This site poses a problem of mixed chemistry: a binder must cover exposed tyrosines and aliphatic side chains while finding partners for the hydroxyls, charges and backbone groups between them. The surface belongs to a MerR family transcriptional regulator from Gammaproteobacteria, and the binder is an antibody Fv. All structures and binding outcomes here are computed predictions, and none comes from an assay.

Target sequence: MYTVSQLAQRFQLSRTTLLYYEREGLLLPALRADNGYRWYGEAEVKRLEKIVSYRAYGMSVANILNLLNDTTPRCKRIY

Starting design: VH: QVQLVQSGAEVKKPGASVKVSCKASGYTSTDNFINWVRQAPGQGLEWMGLIIPQNGLTNYAQKLQGRVTMTTDTSTSTAYMELRSLRSDDTAVYYCARVDIDLKQIYWGQGTLVTVSS VL: DIQMTQSPSSLSASVGDRVTITCKASQNVYEELGWYQQKPGKAPKRLIYNASKLESGVPSRFSGSGSGTEFTLTISNLQPEDFATYYCQQVNGKPNTFGQGTKLEIK

In silico complex, binder last:
């Protein structure tokens, strides 16, 4: 499991870009902890690899969402 | 070895249409899409739009919306760009750029000169 | 449209030099920016994607940096084959706008 900062470092992206992707519905965290931390698993890592590739070649957010058929599990809050 | 070969140069009159083809050889990936980019003589690059062959979705530059249609024929690995109601400022070299997501490669066609003159 | 402004418009440099080209976006494009090289009569070639990632097969003397609205392409140890025009392109928003280009001349 990765925090948003660890995931950003792995992909050489900013935290701001990952939060932008979340706002657009491209990438949701696997769960959110009670302290507000976002946690990402290997399914999210694999999805982000595709997103980064599609974005790097100019595909729009809307086209990526249609192509990936957003089946990512809903974020869970951990109490 | 992937190669993209575009159709030959065309001379058109204002108001006509042009359809440029872009055929891939040696290419079999299903996770790909095609960008179209043009360059007026002595000018910079202008993005026109893209098409995703898998689902037929397109995304066009707003200034070209209504005048451009991008299509593909997956059985022949060919992409098409049609530009209608041509004007003299549509004179440009038109490039296709096929992106293979799995191979992380961009393949460019050689360019097609379209000249629009009275 | 997101406007991309390159500077300088042209420059001359000698083999072995280090040169820097900048690109400014009119709004935040995050890291969603590429750099292209184009030689006369040829299709463009992408050098850098995601602001800083080197395309496969591109010499390591090319590097990119920046985020948000300001981006830099650096060419170290300039070689004769680096004579070309360079373009940035943002891919954050539609249309995927290119900069106006920077012509690099080698003495």
């Amino acid at each position: 499991m990765y925090t948003v900062s660890q995931l950003a470092q792995r992909f050489q992206l900013s935290r701001t870009t990952l939060l932008y992707y979340e706002r657009e519905g491209l990438l949701l965290p696997a769960l959110r902890a009670d302290n507000g931390y976002r946690w990402y698993g290997e399914a999210e890592v694999k999805r982000l690899e595709k997103i980064v590739s599609y974005r790097a070649y100019g595909m729009s957010v809307a086209n990526i969402l249609n192509l990936l058929n957003d089946t990512t599990p809903r974020c869970k809050r951990i109490y | 070895q992937v190669q993209l070969v575009q159709s030959g140069a065309e001379v058109k009159k204002p108001g006509a249409s042009v359809k440029v083809s872009c055929k891939a050889s040696g290419y079999t990936s299903t996770d790909n899409f095609i960008n179209w980019v043009r360059q007026a003589p002595g000018q910079g690059l202008e993005w026109m739009g893209l098409i995703i062959p898998q689902n037929g979705l397109t995304n066009y530059a707003q200034k070209l919306q209504g005048r451009v249609t991008m299509t593909t024929d997956t059985s022949t690995s060919t992409a098409y760009m049609e530009l209608r109601s041509l004007r003299s400022d549509d004179t440009a070299v038109y490039y296709c750029a096929r992106v293979d997501i799995d191979l992380k490669q961009i393949y460019w066609g050689q360019g097609t000169l379209v000249t629009v003159s009275s | 449209d997101i406007q991309m402004t390159q500077s300088p418009s042209s420059l001359s440099a000698s083999v072995g030099d280090r040169v820097t080209i900048t690109c400014k976006a009119s709004q935040n494009v995050y890291e969603e920016l590429g750099w292209y090289q184009q030689k006369p009569g040829k299709a463009p070639k992408r050098l850098i994607y995601n602001a800083s990632k080197l395309e496969s097969g591109v010499p390591s003397r090319f590097s990119g940096s920046g985020s948000g609205t300001e981006f830099t392409l650096t060419i170290s140890n300039l070689q004769p084959e680096d004579f070309a025009t360079y373009y940035c392109q943002q891919v954050n928003g539609k249309p995927n706008t290119f900069g106006q280009g920077t012509k690099l001349e080698i003495k």

Binder residues carry HC (heavy chain) or LC (light chain) and are numbered sequentially along each chain; unmarked residues are the target's. Each variant is compared with the working design, the best so far, and its swaps are carried forward only if it does better.

## Variant 1

Problem: If we put glycine in place of HC Asp31 and tryptophan in place of LC Tyr30, do we lose affinity?

Solution: Yes, predicted affinity falls sharply. HC Asp31 pairs with Lys50 and hydrogen-bonds to Tyr54, which a glycine side chain cannot do, while LC Tyr30 covers Thr16, Thr17 and Tyr20. The variant has no reliable placement, so its new contacts are unknown.

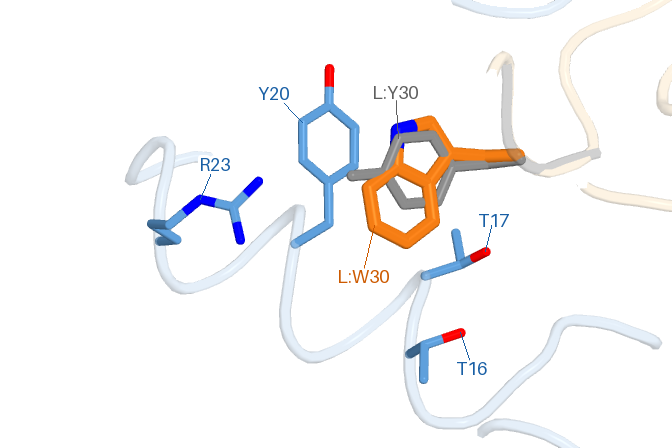
Tryptophan in place of LC Tyr30 near Thr16, Thr17 and Tyr20, with the old side chain gray, the new one orange and target residues blue. Each close-up shows one of several predicted models, with close polar atoms joined by dashes; some don't hold up in repeat predictions, and the text doesn't count them.

## Variant 2

Problem: Is there any binding benefit from isoleucine in place of both HC Gln54 and LC Val91, with tryptophan in place of LC Tyr30?

Solution: None; it is a large predicted liability. LC Trp30 keeps only Thr16, suggesting that the bigger ring fits poorly. HC Ile54 loosens contact with Leu67, and LC Ile91 trades Ala56 for a backbone hydrogen bond to Arg55.

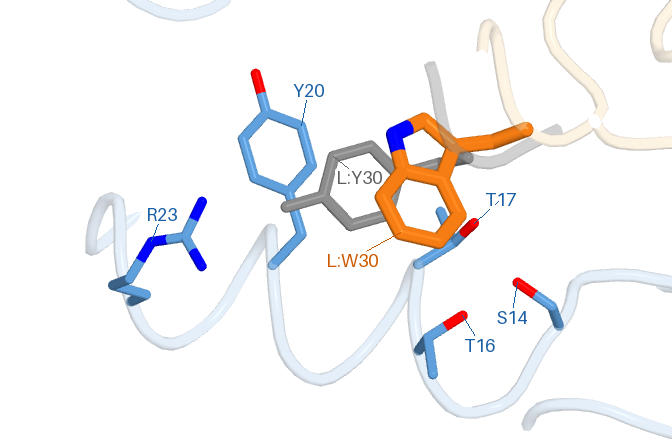
Tryptophan in place of LC Tyr30, with Thr16, Thr17 and Tyr20.

## Variant 3

Problem: Is it true that aspartate in place of HC Ile101, methionine in place of LC Tyr30 and asparagine in place of LC Lys53 would leave binding unaffected?

Solution: No, predicted binding drops steeply. HC Asp101 abandons Ser53, Tyr54 and Tyr57, plausibly because a charge suits this aromatic surface poorly. LC Met30 holds only Tyr20, and LC Asn53 hydrogen-bonds to Gln12 instead of the Phe11 backbone.

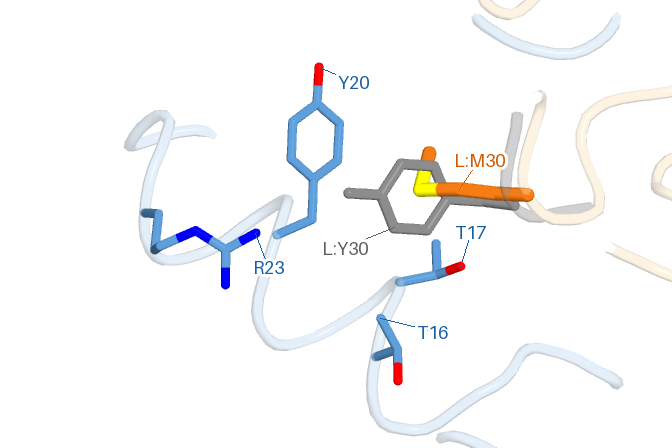
Methionine in place of LC Tyr30, near Thr16, Thr17 and Tyr20.

## Variant 4

Problem: Is this binder improved by alanine in place of HC Phe33, threonine in place of HC Asn55 and tyrosine in place of LC Glu32?

Solution: It appears not; modelled binding worsens greatly, and the docking is uncertain. The swaps remove a ring lying against Tyr57 and Met59, and the LC Glu32 carboxylate that engages Tyr21 and Arg55. Either loss could matter; HC Asn55 only grazes Leu67.

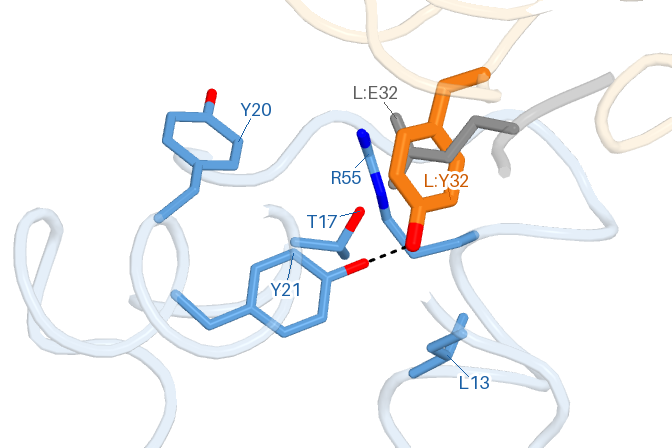
Tyrosine in place of LC Glu32, with Tyr21 and Arg55.

## Variant 5

Problem: What's the binding outcome of aspartate in place of HC Leu50, phenylalanine in place of HC Ile52 and tyrosine in place of LC Asn50?

Solution: A predicted improvement, and this becomes the working design. Where asparagine hardly reaches the target, LC Tyr50 rests against Leu13 and Val52 and hydrogen-bonds to Tyr21. HC Phe52 adds Leu67 to Met59 and Asn63, while HC position 50 stays marginal. The rings plausibly fill spare space, though no swap is tested alone. Meanwhile, HC Asp31 leaves Lys50 and Tyr54 for Arg74.

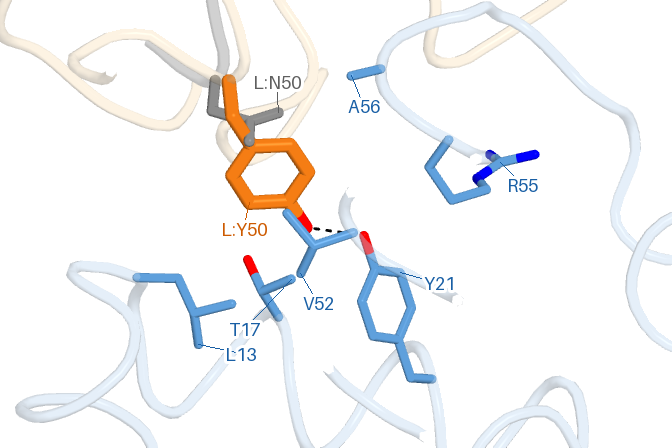
Tyrosine in place of LC Asn50, among Leu13, Tyr21 and Val52.

## Variant 6

Problem: If we put threonine in place of HC Asp31 and leucine in place of HC Phe33, do we lose affinity?

Solution: No, we are predicted to gain it, and both swaps join the working design. HC Thr31 gives up the Arg74 salt bridge, HC Leu33 keeps Gly58 and Met59 but not Tyr57, and HC Phe52 loses Leu67. HC Gln105 gains a backbone hydrogen bond to Tyr57, but the contacts do not readily explain the benefit.

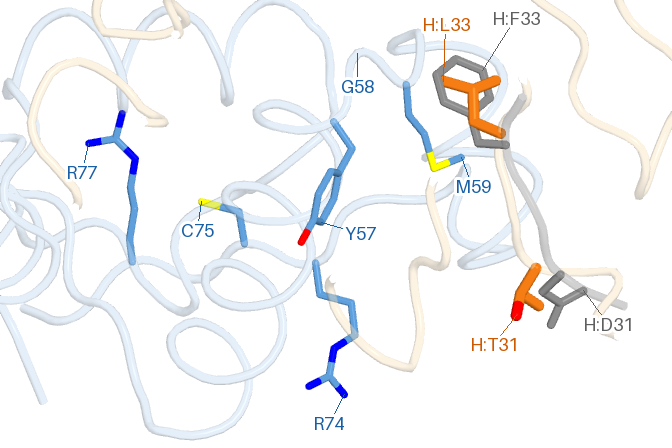
Leucine in place of HC Phe33 and threonine in place of HC Asp31, with Tyr57, Gly58, Met59 and Arg74.

## Variant 7

Problem: Is there any binding benefit from valine in place of HC Leu33 and glutamate in place of HC Asp50?

Solution: None; the predicted penalty is heavy. HC Val33 loses Gly58 and only brushes Met59, so it is probably too short. HC Glu50 remains as peripheral as aspartate, and HC Asn55 loses its hydrogen bond to Asn63.

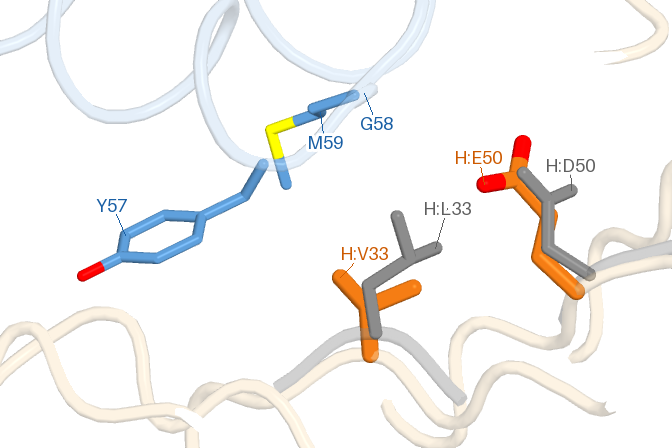
Valine in place of HC Leu33 and glutamate in place of HC Asp50, near Gly58 and Met59.

## Variant 8

Problem: Would aspartate in place of HC Ile106, leucine in place of LC Tyr30 and proline in place of LC Val91 leave binding unaffected?

Solution: No, computed binding drops a long way, with no dependable arrangement of the complex. Possible causes include a charge replacing nonpolar contact with Tyr57, loss of the LC Tyr30 ring and its present hydrogen bond to Arg23, and proline constraining the loop beside Ala56 and Gly58.

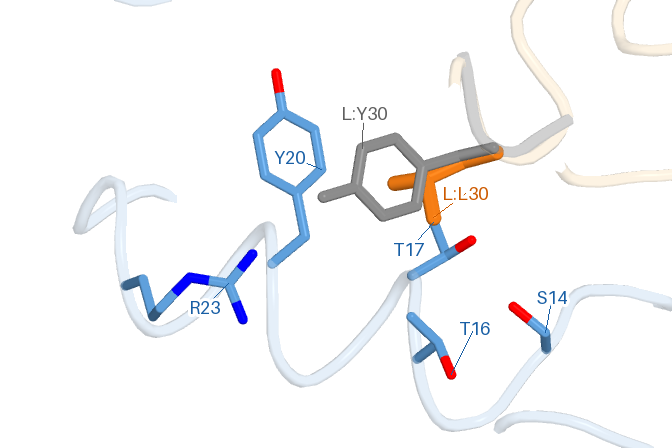
Leucine in place of LC Tyr30, laid onto the earlier design's pose near Thr17, Tyr20 and Arg23.

## Variant 9

Problem: Is this binder improved by histidine in place of HC Asn55, tyrosine in place of HC Gln105 and threonine in place of LC Lys94?

Solution: It appears not; predicted binding is much worse. HC His55 loses the hydrogen bond to Asn63, and the shorter LC Thr94 no longer reaches the Gly58 backbone. HC Tyr105 preserves its backbone bond to Tyr57, so the lost polar links are likelier causes.

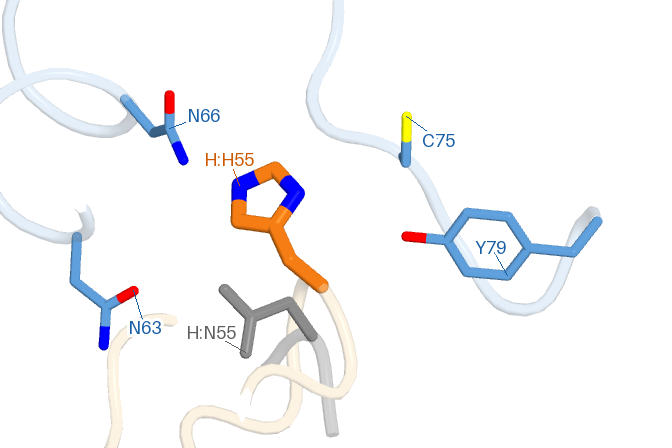
Histidine in place of HC Asn55, with Asn63 and Asn66.

## Variant 10

Problem: What's the binding outcome of phenylalanine in place of HC Val99, serine in place of LC Tyr30 and glutamine in place of LC Glu31?

Solution: A large predicted reduction. The binder shifts: LC Ser30 leaves tyrosine's patch uncovered, and LC Gln31 meets Gln12 instead of hydrogen-bonding to Ser14 and Thr17. HC Phe99 still touches Tyr57. Ring and carboxylate may together hold the light chain in position.

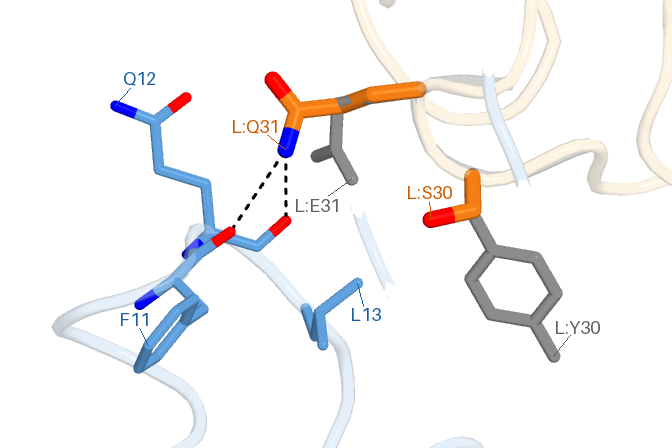
Glutamine in place of LC Glu31 and serine in place of LC Tyr30, with the old binder laid onto the new pose near Phe11, Gln12 and Leu13.

## Variant 11

Problem: If we put tryptophan in place of HC Lys104, valine in place of LC Glu32 and glutamine in place of LC Lys53, do we lose affinity?

Solution: Yes, expected affinity falls steeply, and the new geometry is unresolved. Valine cannot reproduce the LC Glu32 bonds to Tyr21 and Arg55. The other swaps may also disturb HC Lys104's hold on Tyr57 and LC Lys53's bond to the Phe11 backbone.

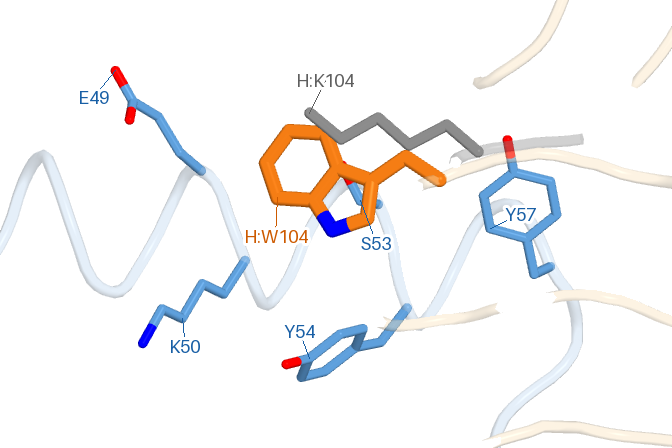
Tryptophan in place of HC Lys104, near Ser53, Tyr54 and Tyr57.

## Variant 12

Problem: Is there any binding benefit from glutamine in place of LC Tyr50 and proline in place of LC Val91?

Solution: None; the model makes it a major liability. LC Gln50 touches Ala56 but forfeits Leu13, Val52 and the Tyr21 hydrogen bond, suggesting that an amide cannot stand in for the phenol. LC Pro91 loses Ala56, and neighbouring LC Asn92 loses its backbone bond to Arg55.

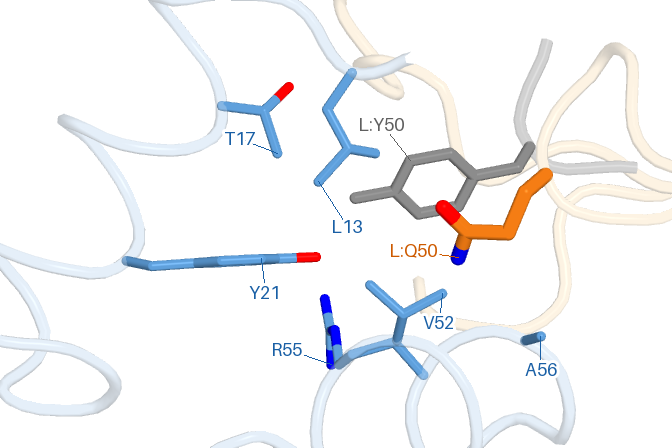
Glutamine in place of LC Tyr50, with Leu13, Tyr21, Val52 and Ala56.

## Variant 13

Problem: Is it true that proline in place of HC Gln105 and tryptophan in place of LC Tyr50 would leave binding unaffected?

Solution: No, predicted binding drops sharply. LC Trp50 touches Leu13, Tyr21, Val52 and Ala56 but lacks the hydrogen bond to Tyr21. HC Pro105, which has no backbone NH, loses the bond to Tyr57, and HC Leu33 leaves Gly58 and Met59. Broader ring contact apparently cannot compensate.

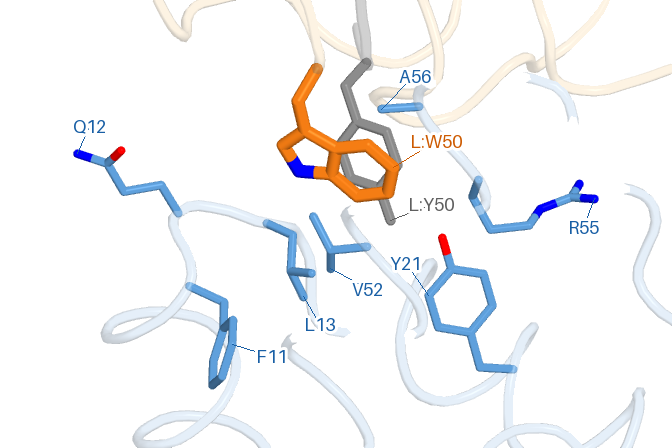
Tryptophan in place of LC Tyr50, among Leu13, Tyr21, Val52 and Ala56.

## Variant 14

Problem: Is this binder improved by glycine in place of HC Asp50 and leucine in place of LC Glu32?

Solution: It appears not; computed binding worsens greatly, without a trustworthy docking. HC Asp50 only skims Gly58, so suspicion falls on leucine, which offers Tyr21 and Arg55 no polar partner. Glycine could also loosen the heavy chain's structure.

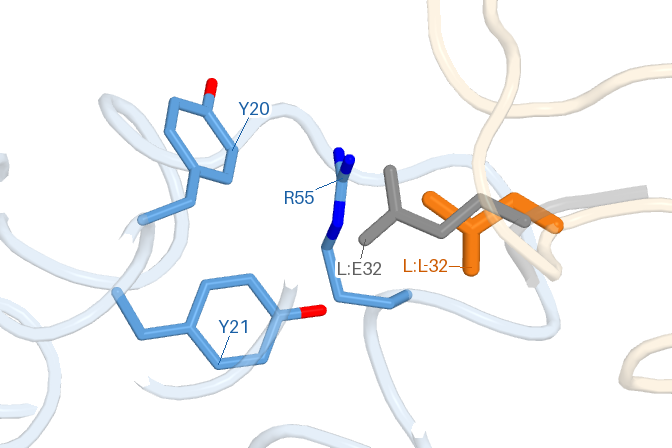
Leucine in place of LC Glu32, with Tyr20, Tyr21 and Arg55.

## Variant 15

Problem: What's the binding outcome of tyrosine in place of HC Gln54, phenylalanine in place of LC Tyr30 and aspartate in place of LC Glu32?

Solution: A large predicted reduction, although HC Tyr54 gains contact with Leu67 and a hydrogen bond to Asp70. LC Phe30 keeps the ring contacts but loses the bond to Arg23. LC Asp32 keeps the Arg55 salt bridge but misses Tyr21. Both the hydroxyl and glutamate's extra length may matter.

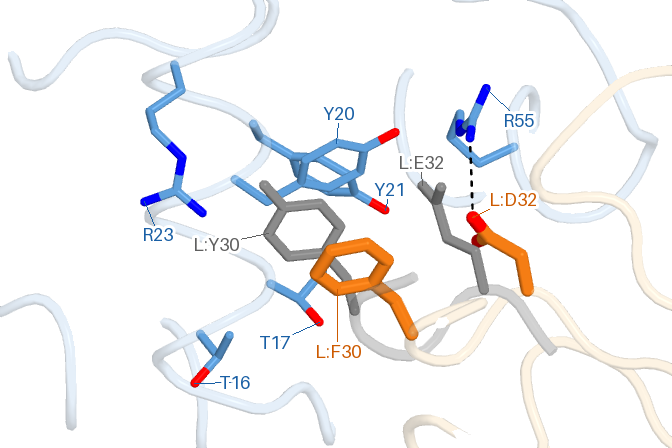
Phenylalanine in place of LC Tyr30 and aspartate in place of LC Glu32, with Tyr20, Tyr21, Arg23 and Arg55.

## Variant 16

Problem: If we put isoleucine in place of HC Leu57 and proline in place of both LC Glu32 and LC Asn92, do we lose affinity?

Solution: Yes, modelled affinity falls far, and the binder's position is uncertain. The prolines remove side chains that bond to Tyr21, Arg55 and Tyr20, and may distort their loops. HC Leu57, at the fringe of Asn63, has less to lose.

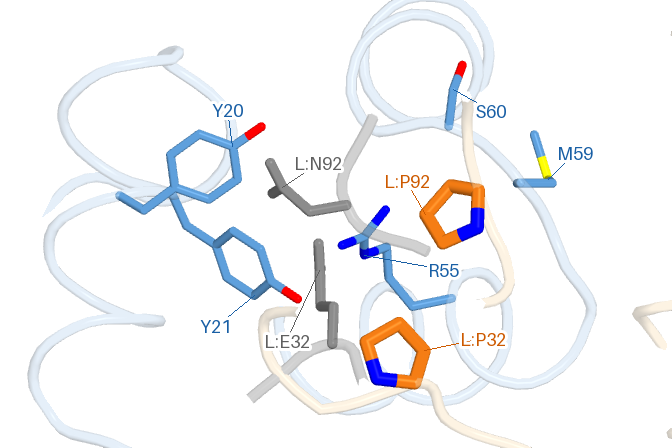
Proline in place of LC Glu32 and LC Asn92, near Tyr20, Tyr21 and Arg55.

## Variant 17

Problem: Is there any binding benefit from leucine in place of both HC Phe52 and LC Glu31, with phenylalanine in place of LC Asn92?

Solution: None; it is a severe predicted liability. HC Leu52 retains Met59 and Asn63. LC Leu31 keeps Leu13 but cannot hydrogen-bond to Ser14 or Thr17, and LC Phe92 leans on Tyr20 instead of bonding to it. Nonpolar contact seems a poor substitute for these bonds.

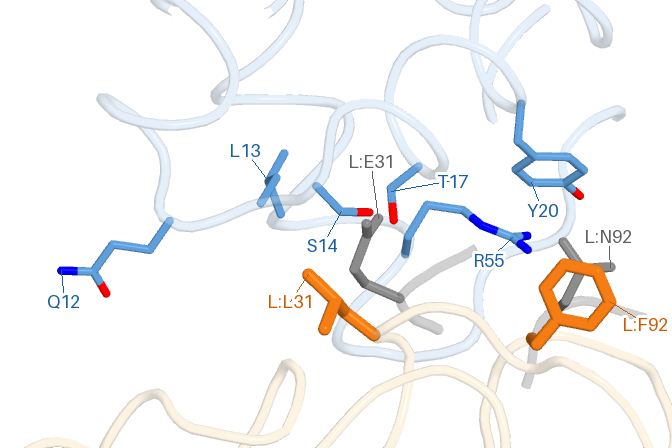
Leucine in place of LC Glu31 and phenylalanine in place of LC Asn92, with Ser14, Thr17 and Tyr20.

## Variant 18

Problem: Would aspartate in place of HC Phe52, leucine in place of HC Ile101 and glutamine in place of LC Tyr30 leave binding unaffected?

Solution: No, predicted binding drops heavily. HC Asp52 leaves Met59 and Asn63 for a salt bridge with Arg74. LC Gln30 hydrogen-bonds to Thr17 but loses Thr16 and Arg23, while HC Leu101 adds Tyr57 to Tyr54 and Met59. The lost rings probably outweigh these gains.

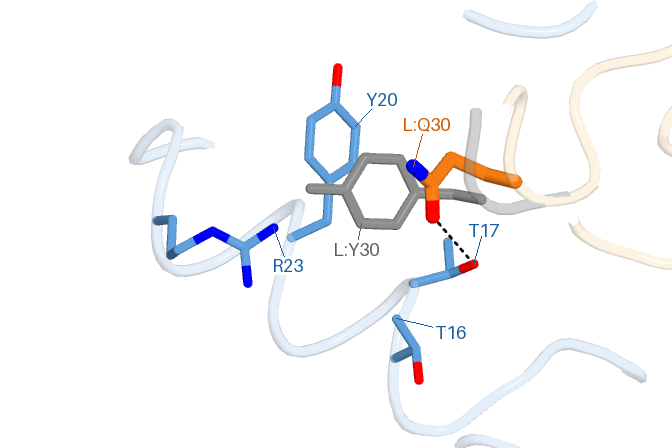
Glutamine in place of LC Tyr30, with Thr16, Thr17, Tyr20 and Arg23.

## What the target wants

The best design is variant 6, which has a confidently modelled interface and is predicted to bind better than the start. It carries the new HC Thr31, HC Leu33, HC Asp50, HC Phe52 and LC Tyr50.

Final design: VH: QVQLVQSGAEVKKPGASVKVSCKASGYTSTTNLINWVRQAPGQGLEWMGDIFPQNGLTNYAQKLQGRVTMTTDTSTSTAYMELRSLRSDDTAVYYCARVDIDLKQIYWGQGTLVTVSS VL: DIQMTQSPSSLSASVGDRVTITCKASQNVYEELGWYQQKPGKAPKRLIYYASKLESGVPSRFSGSGSGTEFTLTISNLQPEDFATYYCQQVNGKPNTFGQGTKLEIK

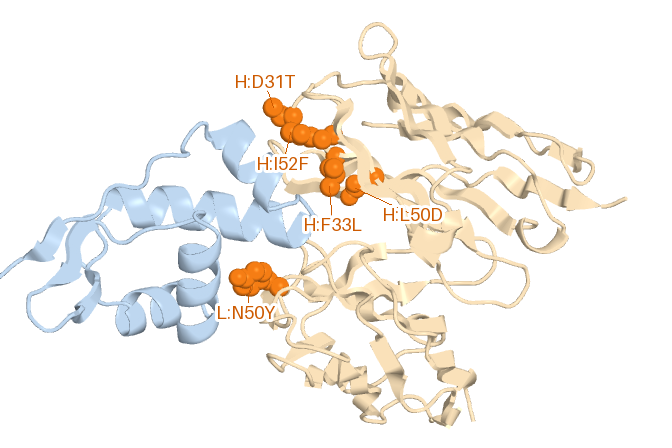
The final complex, with the target pale blue, the binder pale orange and side chains that differ from the start as orange spheres.

Because swaps always come in groups, each preference is an inference. On the light chain, the predictions favor tyrosines at LC 30 and LC 50, combining ring contact with hydrogen bonds to Arg23 and Tyr21, respectively. They favor glutamate at LC 31 for Ser14 and Thr17, and at LC 32 for Tyr21 and Arg55, with LC Asn92 bonding to Tyr20 and LC Lys94 to the Gly58 backbone.

On the heavy chain, they favor nonpolar HC Leu33, HC Phe52 and HC Ile101 around Met59, and HC Asn55 for Asn63. Tyr57 is held by HC Val99, HC Ile106 and backbone bonds from HC 104 and HC 105. The salt bridge from HC 31 appears dispensable.

The predictions weigh against aspartate at the nonpolar positions, proline in the contacting loops, tryptophan for either of those tyrosines, and trading the light chain's hydrogen bonds for hydrophobic bulk.